Designing a nanobody against TrbB

The starting design is a 118-residue nanobody that lays its CDR3 loop along a strand of TrbB, a thiol-disulfide isomerase of the type-F conjugative transfer system in Enterobacterales.

Target sequence: MLTHLLTLLLLLVPSVAEAGTLDDIARLEKKKEEMPPSPPAEPAPVWFRLADGRPVNISHWQIVHFLRSDCVHCHRFNPVLKSVAQQTGLNVFVFSFDGMGDAIFPKVVPVSESVVKDFFAELPRATPTDFLINTRTLVTIPLSQGDISEEALKQRLMETFALAVELGVQ

Starting design: QVQLQESGGGLVQPGGSLRLSCIASGRTFSIKDIGWFRQVPGKERTFVSGINWSGGSTYYVNSVKGRFTISRDRAKNTVYLQMNSLKPEDTAVYYCAAEVGFGIFDYWGQGTQVTVSS

Structure prediction before any mutation:
């Protein structure tokens, strides 16, 4: 919504280095005003190897991470999660029960009651808790709860992506 | 820090055979798995076959089982893909890729063209 207004304001600024969606609209010609916008770019594939040896493309998955800034287990787990996210290229979207982040995850969204109902219907409301979400389908799969080792988190990723393949979610 | 170079592609008739090679160099001690992927123009790259470097365990996509055989020669830092009973559907650019850590195939060769004309 806000991006459409900004796109119109920038029609006179072609070739802006970081103006992706706005740049696309600014290049519209008068006689092409009715043309649909360009489709969104597909993310570059990331091939993650499952336990059975088959790789899966994980580029459409992200991690949803629930924390509290005063959580001791989160302080131990957050560096582990950051490391795994960097190695896999998975983006981490962070909800905070107290609305505050930490040095590892400074950008957070305060958790809402609707988010709690959607994610914790069948899980204890504990931190840290992590999910995988598919950005195309919005299918959500529990990943882990509690502070676990990097090796354990890698194992959970293999198990969770294998489940996603069995469910036909890519 | 791992470099991969494919070779052995070419033009072959349906039912024919080709043997692809993937030579690894650089920090080859770090390699966990090597896989073959293929890409048809305009489509997403897909997995074909893989091999665990140290243990030799092999993996195949169903469409190539019984026709393709992956193997490795650790002394030569080379992985082979023997492709038999080739079909027009096997026409693609074939890439080898190495996984050196957390299960991600990060290192890729330049690709070798395989064309099966019908």

Numbering runs sequentially along each chain. Binder G103 and F105 form backbone hydrogen bonds with target R49 and W47, respectively, while binder F102 and I104 lie against target F48 and T88. Binder D33 forms a salt bridge with target R49, and the nanobody's framework rests on target W47, R54 and P55. All structures and binding effects here are computed predictions, so experiments might disagree.

Each variant makes substitutions in the baseline, the best binder so far.

1. Q: Is a gain, a loss or no change predicted from E to D at position 99 and F to Y at position 102? A: A large loss. Binder F102 sits among target F48, V84, Q87, T88, K154 and L157, while E99 only grazes target R49. The variant cannot be placed reliably, so contacts offer no explanation.

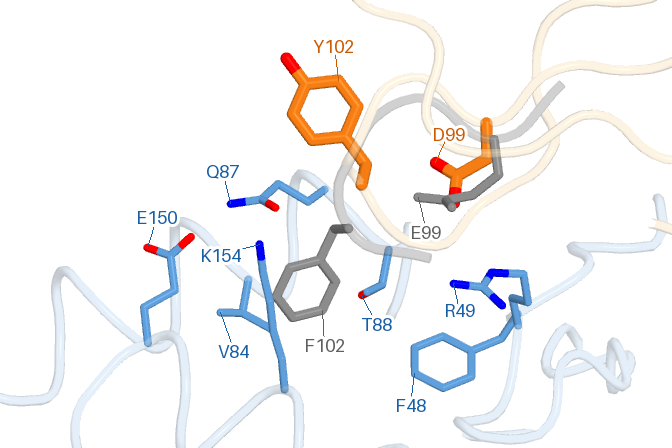
F to Y at position 102 and E to D at 99 (old side chains gray, new orange), with target F48, R49 and Q87 in blue. Dashes in these pictures mark polar contacts in a single prediction; only those that persist from model to model count as bonds in the text.

2. Q: Would Y to N at position 59, F to W at position 102 and F to D at position 105 be worth keeping? A: No, predicted binding declines sharply, leaving no dependable pose. Binder F105 covers target W47, R49 and P55, where a small, charged aspartate plausibly fits poorly, though the other substitutions may contribute.

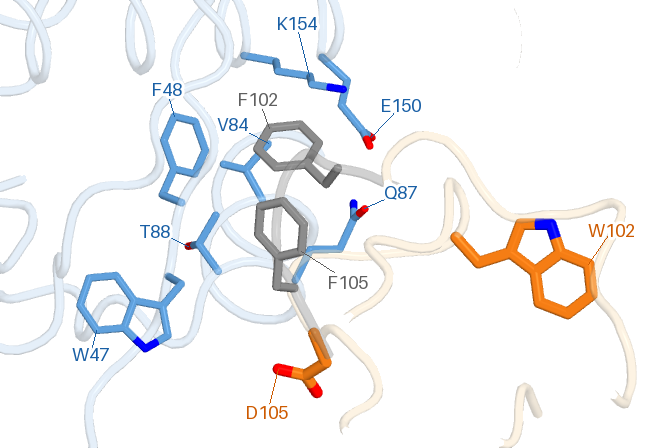
F to W at position 102 and F to D at 105, overlaid on the baseline pose with target W47 and F48.

3. Q: How does a variant with D to W at position 33, W to L at position 53 and F to Y at position 105 compare with the baseline? A: It is predicted to do far better and becomes the baseline. Binder W33 gives up the salt bridge but spreads over target R49, D52 and G53, and binder E99 now pairs with R49. Binder Y105 keeps the ring contacts and adds a hydrogen bond to the target G53 backbone. Either new ring could help, whereas position 53 makes no lasting contact before or after.

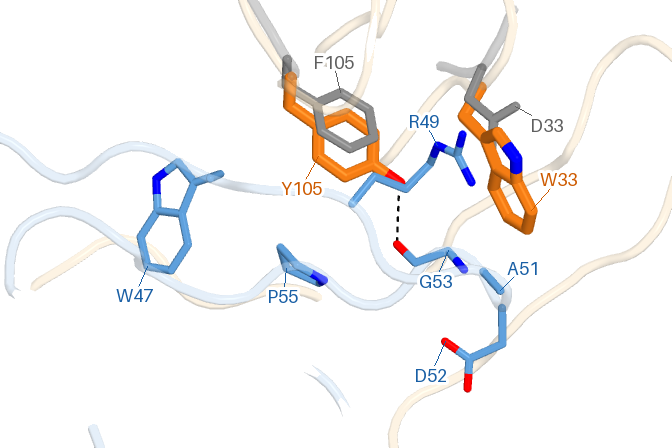
F to Y at position 105 and D to W at 33, with target W47, R49 and G53.

4. Q: Do W to F at position 33, E to Y at position 99 and G to L at position 103 sacrifice binding strength? A: Yes, much predicted strength is lost, and no reliable pose emerges. Removing the acidic partner of target R49 may hurt, as may shrinking the ring beside it or crowding the paired backbones with leucine.

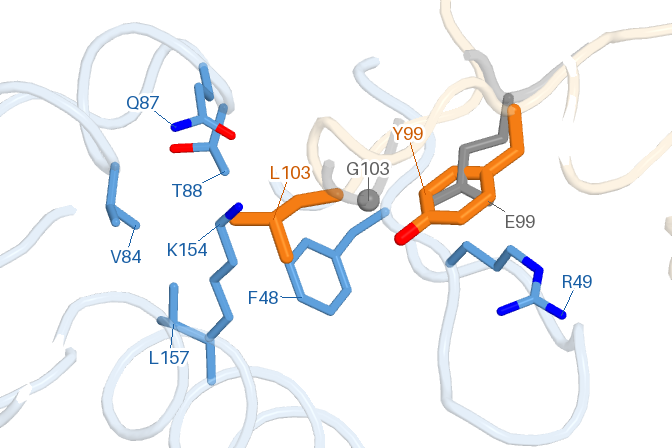
G to L at position 103 and E to Y at 99, with target F48 and R49.

5. Q: Gain, loss or no change from F to L at position 102, G to A at position 103 and Y to F at position 105? A: A predicted loss. Binder L102 loses target F48 while reaching V84 and Q87, and binder A103 picks up F48. Lacking a hydroxyl, binder F105 cannot hydrogen-bond to target G53, which may be part of the cost.

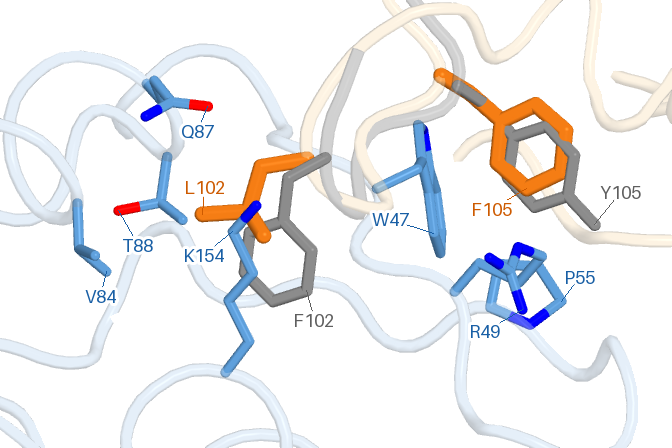
F to L at position 102 and Y to F at 105, with target W47, V84 and Q87.

6. Q: If Y to R at position 59, I to L at position 104 and Y to L at position 105 were adopted, would they be worth keeping? A: No, modelled binding declines. Binder R59 loses target R54, L104 loses target V46 and F48, and L105 loses target P55 and the G53 bond. Thinner packing across the site is the likely cause.

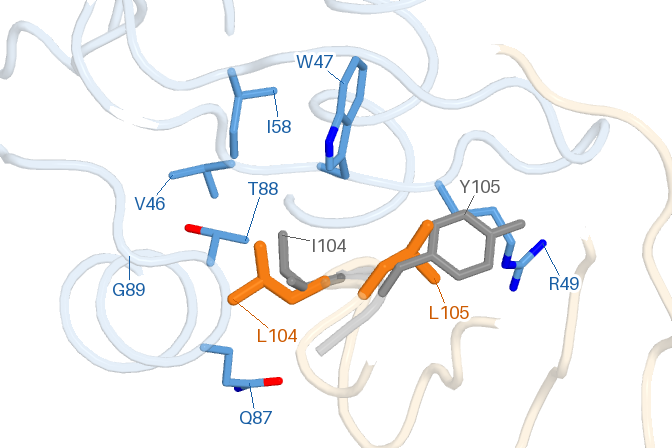
I to L at position 104 and Y to L at 105, with target V46, W47 and T88.

7. Q: How do E to P at position 99, F to S at position 102 and Y to F at position 105 affect the binder? A: It is expected to fall far below the baseline, and its placement is uncertain. The substitutions remove the charge facing target R49, the ring against target F48 and the hydroxyl bonded to target G53, any of which could matter.

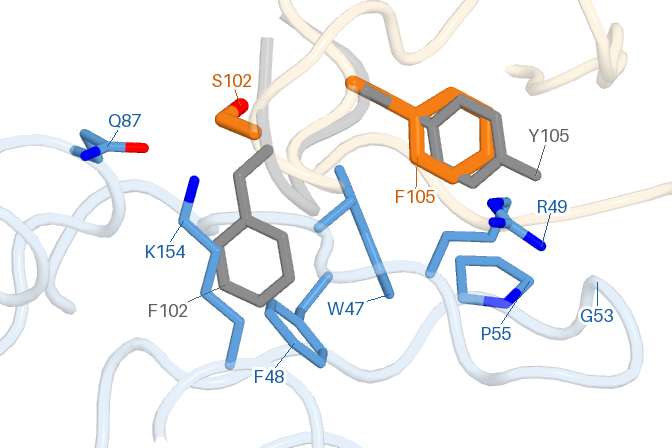
Y to F at position 105 and F to S at 102, with target W47, F48 and G53.

8. Q: Is binding strength sacrificed by W to F at position 33, I to K at position 104 and Y to F at position 105? A: Yes, heavily, in the prediction. Binder F33 no longer reaches target D52 or G53, and F105 loses target P55 and the G53 bond. Binder K104 loses target F48, suggesting that a charge suits this nonpolar patch poorly.

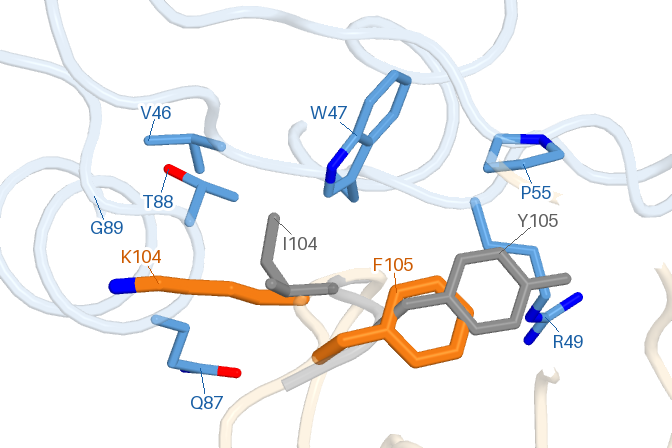
I to K at position 104 and Y to F at 105, with target V46, W47 and T88.

9. Q: On the present baseline, do E to D at position 99 and F to Y at position 102 bring a gain, a loss or no change? A: A predicted gain, and both are carried forward. Binder D99 keeps the salt bridge to target R49, while Y102 leaves target F48, T88 and K154 for Q87. These contacts do not explain the improvement. The same pair fares badly in variant 1, so its effect evidently depends on the substitutions adopted in variant 3.

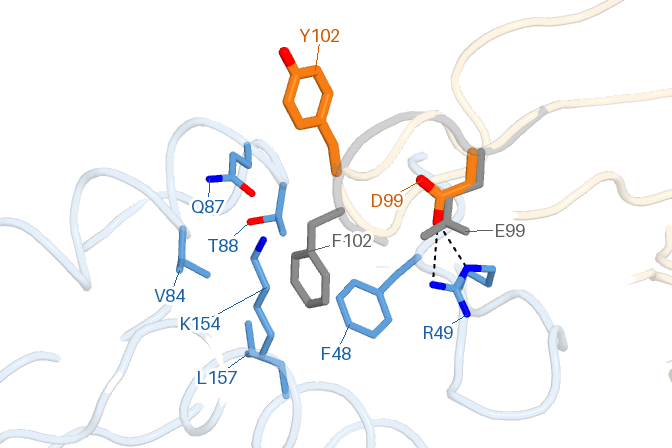
F to Y at position 102 and E to D at 99, with target F48, R49 and Q87.

10. Q: Would W to Q at position 33, D to Q at position 99 and Y to S at position 105 be worth adopting? A: No, predicted binding drops steeply, without a trustworthy pose. All the replaced residues touch target R49, so the variant probably dismantles the aromatic and acidic surroundings that suit an arginine.

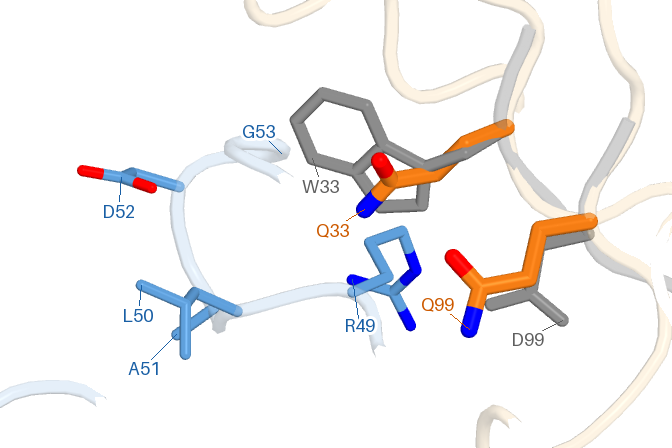
W to Q at position 33 and D to Q at 99, overlaid on the baseline pose with target R49 and D52.

11. Q: How does a variant with W to D at position 33, Y to F at position 102 and I to Q at position 104 measure up? A: It is predicted to underperform the baseline badly and has no clear placement. Positions 33 and 102 revert to their starting residues, while polar glutamine replaces an isoleucine touching target V46, W47 and F48. Lost hydrophobic packing is a plausible cause.

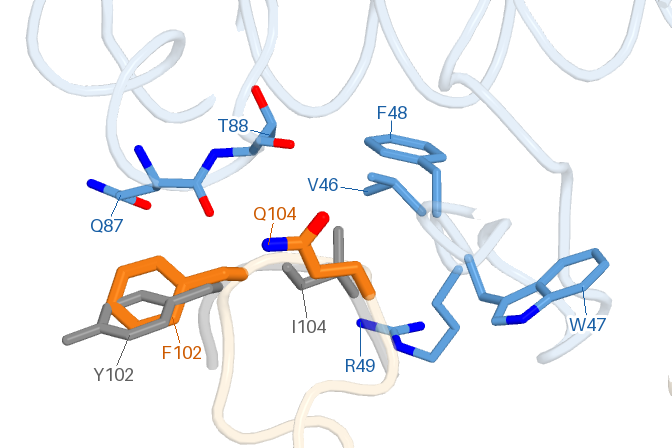
I to Q at position 104 and Y to F at 102, overlaid on the baseline pose with target V46, F48 and Q87.

12. Q: Do Y to R at position 59, Y to H at position 102 and Y to D at position 105 cost binding strength? A: Yes, the computed cost is large, and the pose is unresolved. As in variant 2, aspartate replaces the ring against target W47 and P55, though neither variant isolates that substitution.

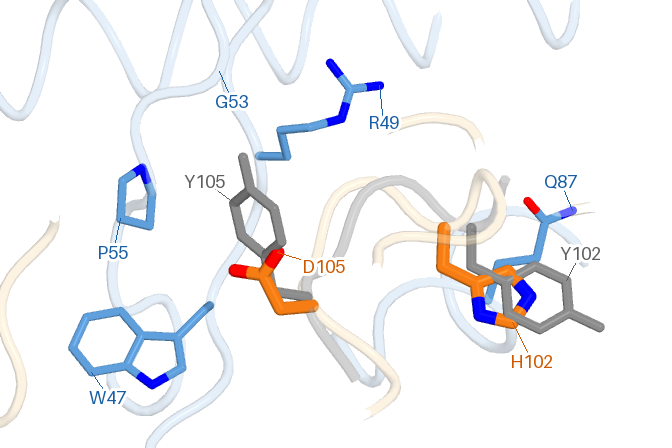
Y to D at position 105 and Y to H at 102, overlaid on the baseline pose with target W47, P55 and Q87.

13. Q: Gain, loss or no change from V to N at position 100, G to S at position 103 and D to G at position 106? A: A predicted gain, making this the baseline. Binder N100 hydrogen-bonds to the target Q87 backbone, where valine has no stable contact. Binder S103 adds packing against target F48, and position 106 stays uninvolved. Binder G101 and Y102 also gain hydrogen bonds to target K154 and E150, respectively, suggesting a better-seated loop.

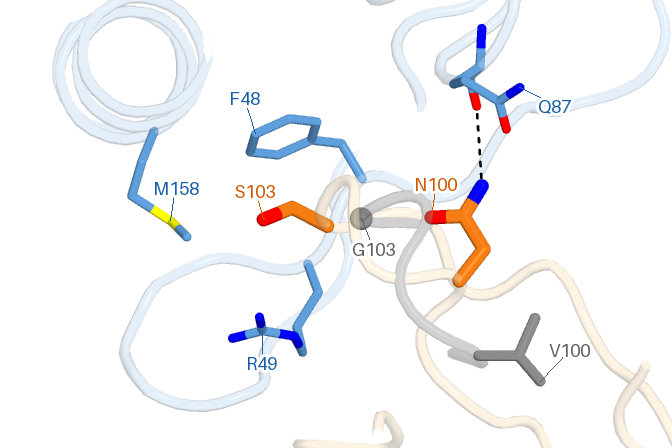
G to S at position 103 and V to N at 100, with target F48 and Q87.

14. Q: Would N to Q at position 100 and S to G at position 103 be worth keeping? A: No, predicted binding declines. The longer glutamine misses the target Q87 backbone, glycine loses target F48, and the bonds to target K154 and E150 disappear. Since binder G106 remains, the comparison points to a benefit from N100, S103 or both.

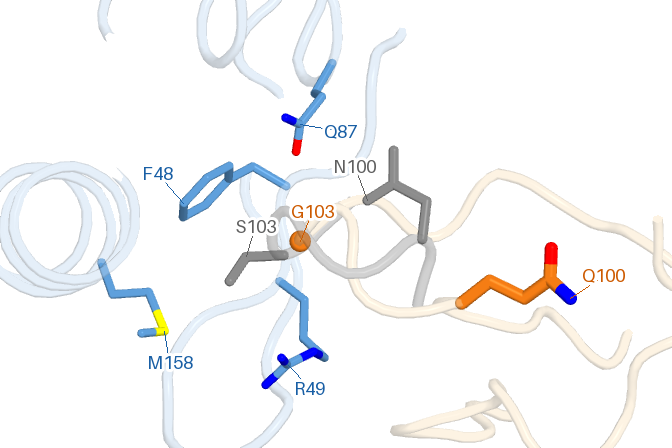
S to G at position 103 and N to Q at 100, with target F48 and Q87.

15. Q: How do Y to G at position 59, I to N at position 104 and Y to R at position 105 compare with the baseline? A: They are predicted to do far worse, with no credible pose. Glycine removes the ring against target D52 and R54, asparagine brings polarity to target V46 and F48, and arginine may repel target R49.

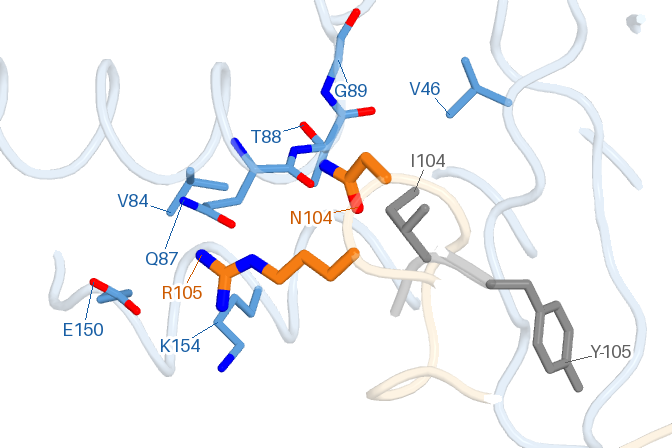
I to N at position 104 and Y to R at 105, overlaid on the baseline pose with target V46 and T88.

16. Q: Do Y to W at position 102, S to K at position 103 and Y to F at position 105 sacrifice binding strength? A: Yes, modelled strength falls. Binder W102 hydrogen-bonds to target Q87 instead of E150, and the binder loses its bonds to the target Q87 and G53 backbones. Binder K103 puts a positive charge near target R49, which is probably unfavorable.

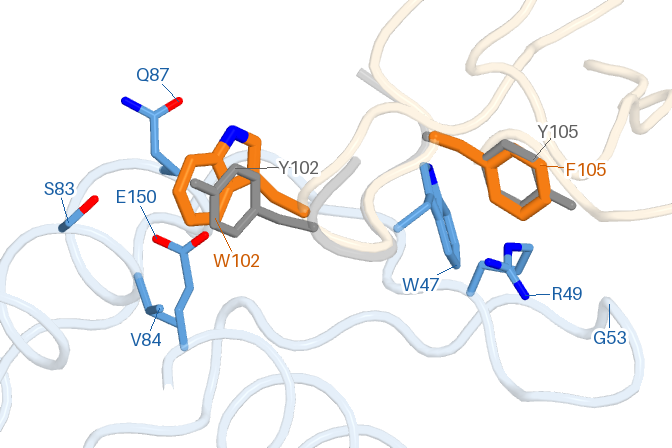
Y to W at position 102 and Y to F at 105, with target G53, Q87 and E150.

17. Q: Gain, loss or no change from G to H at position 101 and Y to L at position 105? A: Essentially no predicted change, so the baseline stays. Binder L105 retains target W47 but loses R49, P55 and the G53 bond. New contacts may compensate: binder H101 adds packing and a hydrogen bond with target K154, and binder W33 now bonds to the target G53 backbone.

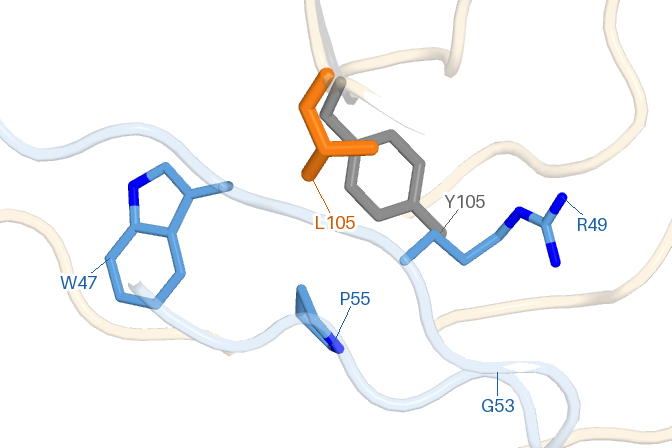
Y to L at position 105, with target W47, R49, G53 and P55.

18. Q: If Y to W at position 102, I to D at position 104 and Y to L at position 105 were adopted, would they be worth keeping? A: No, predicted binding declines greatly, and the variant has no settled pose. Binder W102 and L105 each appear in variants that keep a pose, so suspicion falls on aspartate beside nonpolar target V46 and F48, although the combination could be responsible.

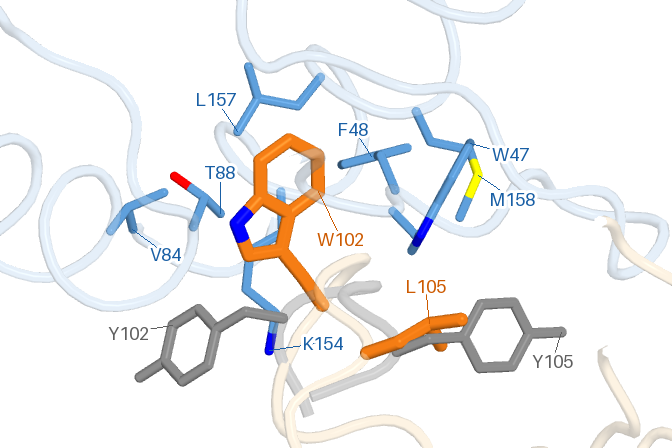
Y to W at position 102 and Y to L at 105, overlaid on the baseline pose with target W47, F48 and K154.

The best design overall is variant 13, which includes the substitutions of variants 3 and 9 and is predicted to bind far better than the start.

Final design: QVQLQESGGGLVQPGGSLRLSCIASGRTFSIKWIGWFRQVPGKERTFVSGINLSGGSTYYVNSVKGRFTISRDRAKNTVYLQMNSLKPEDTAVYYCAADNGYSIYGYWGQGTQVTVSS

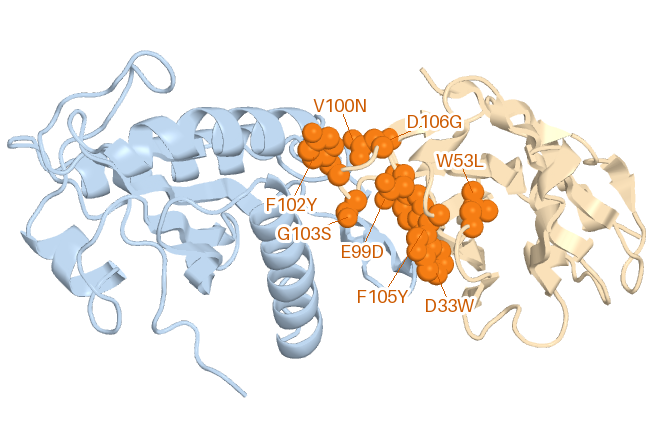
The final complex, with the target pale blue, the binder pale orange and side chains that differ from the start as orange spheres.

Against TrbB, the predictions favor a CDR3 whose backbone at positions 103 and 105 pairs with target R49 and W47, flanked by the binder's aromatic F37, F47, Y59 and W108. Around target R49, they favor tryptophan at 33, an acid at 99 and tyrosine at 105, whose hydroxyl reaches target G53. Leucine at 105 breaks even only alongside histidine at 101. Position 104 does best with hydrophobic isoleucine against target V46 and F48. Asparagine at 100 and tyrosine at 102 offer hydrogen bonds to the target's helices, while a small serine at 103 fits against target F48.

The predictions disfavor variants with polar or charged replacements for binder I104, aspartate, serine or arginine at 105, lysine at 103, a smaller residue at 33 or no acid at 99. These preferences come from grouped substitutions, and each may shift with the surrounding sequence.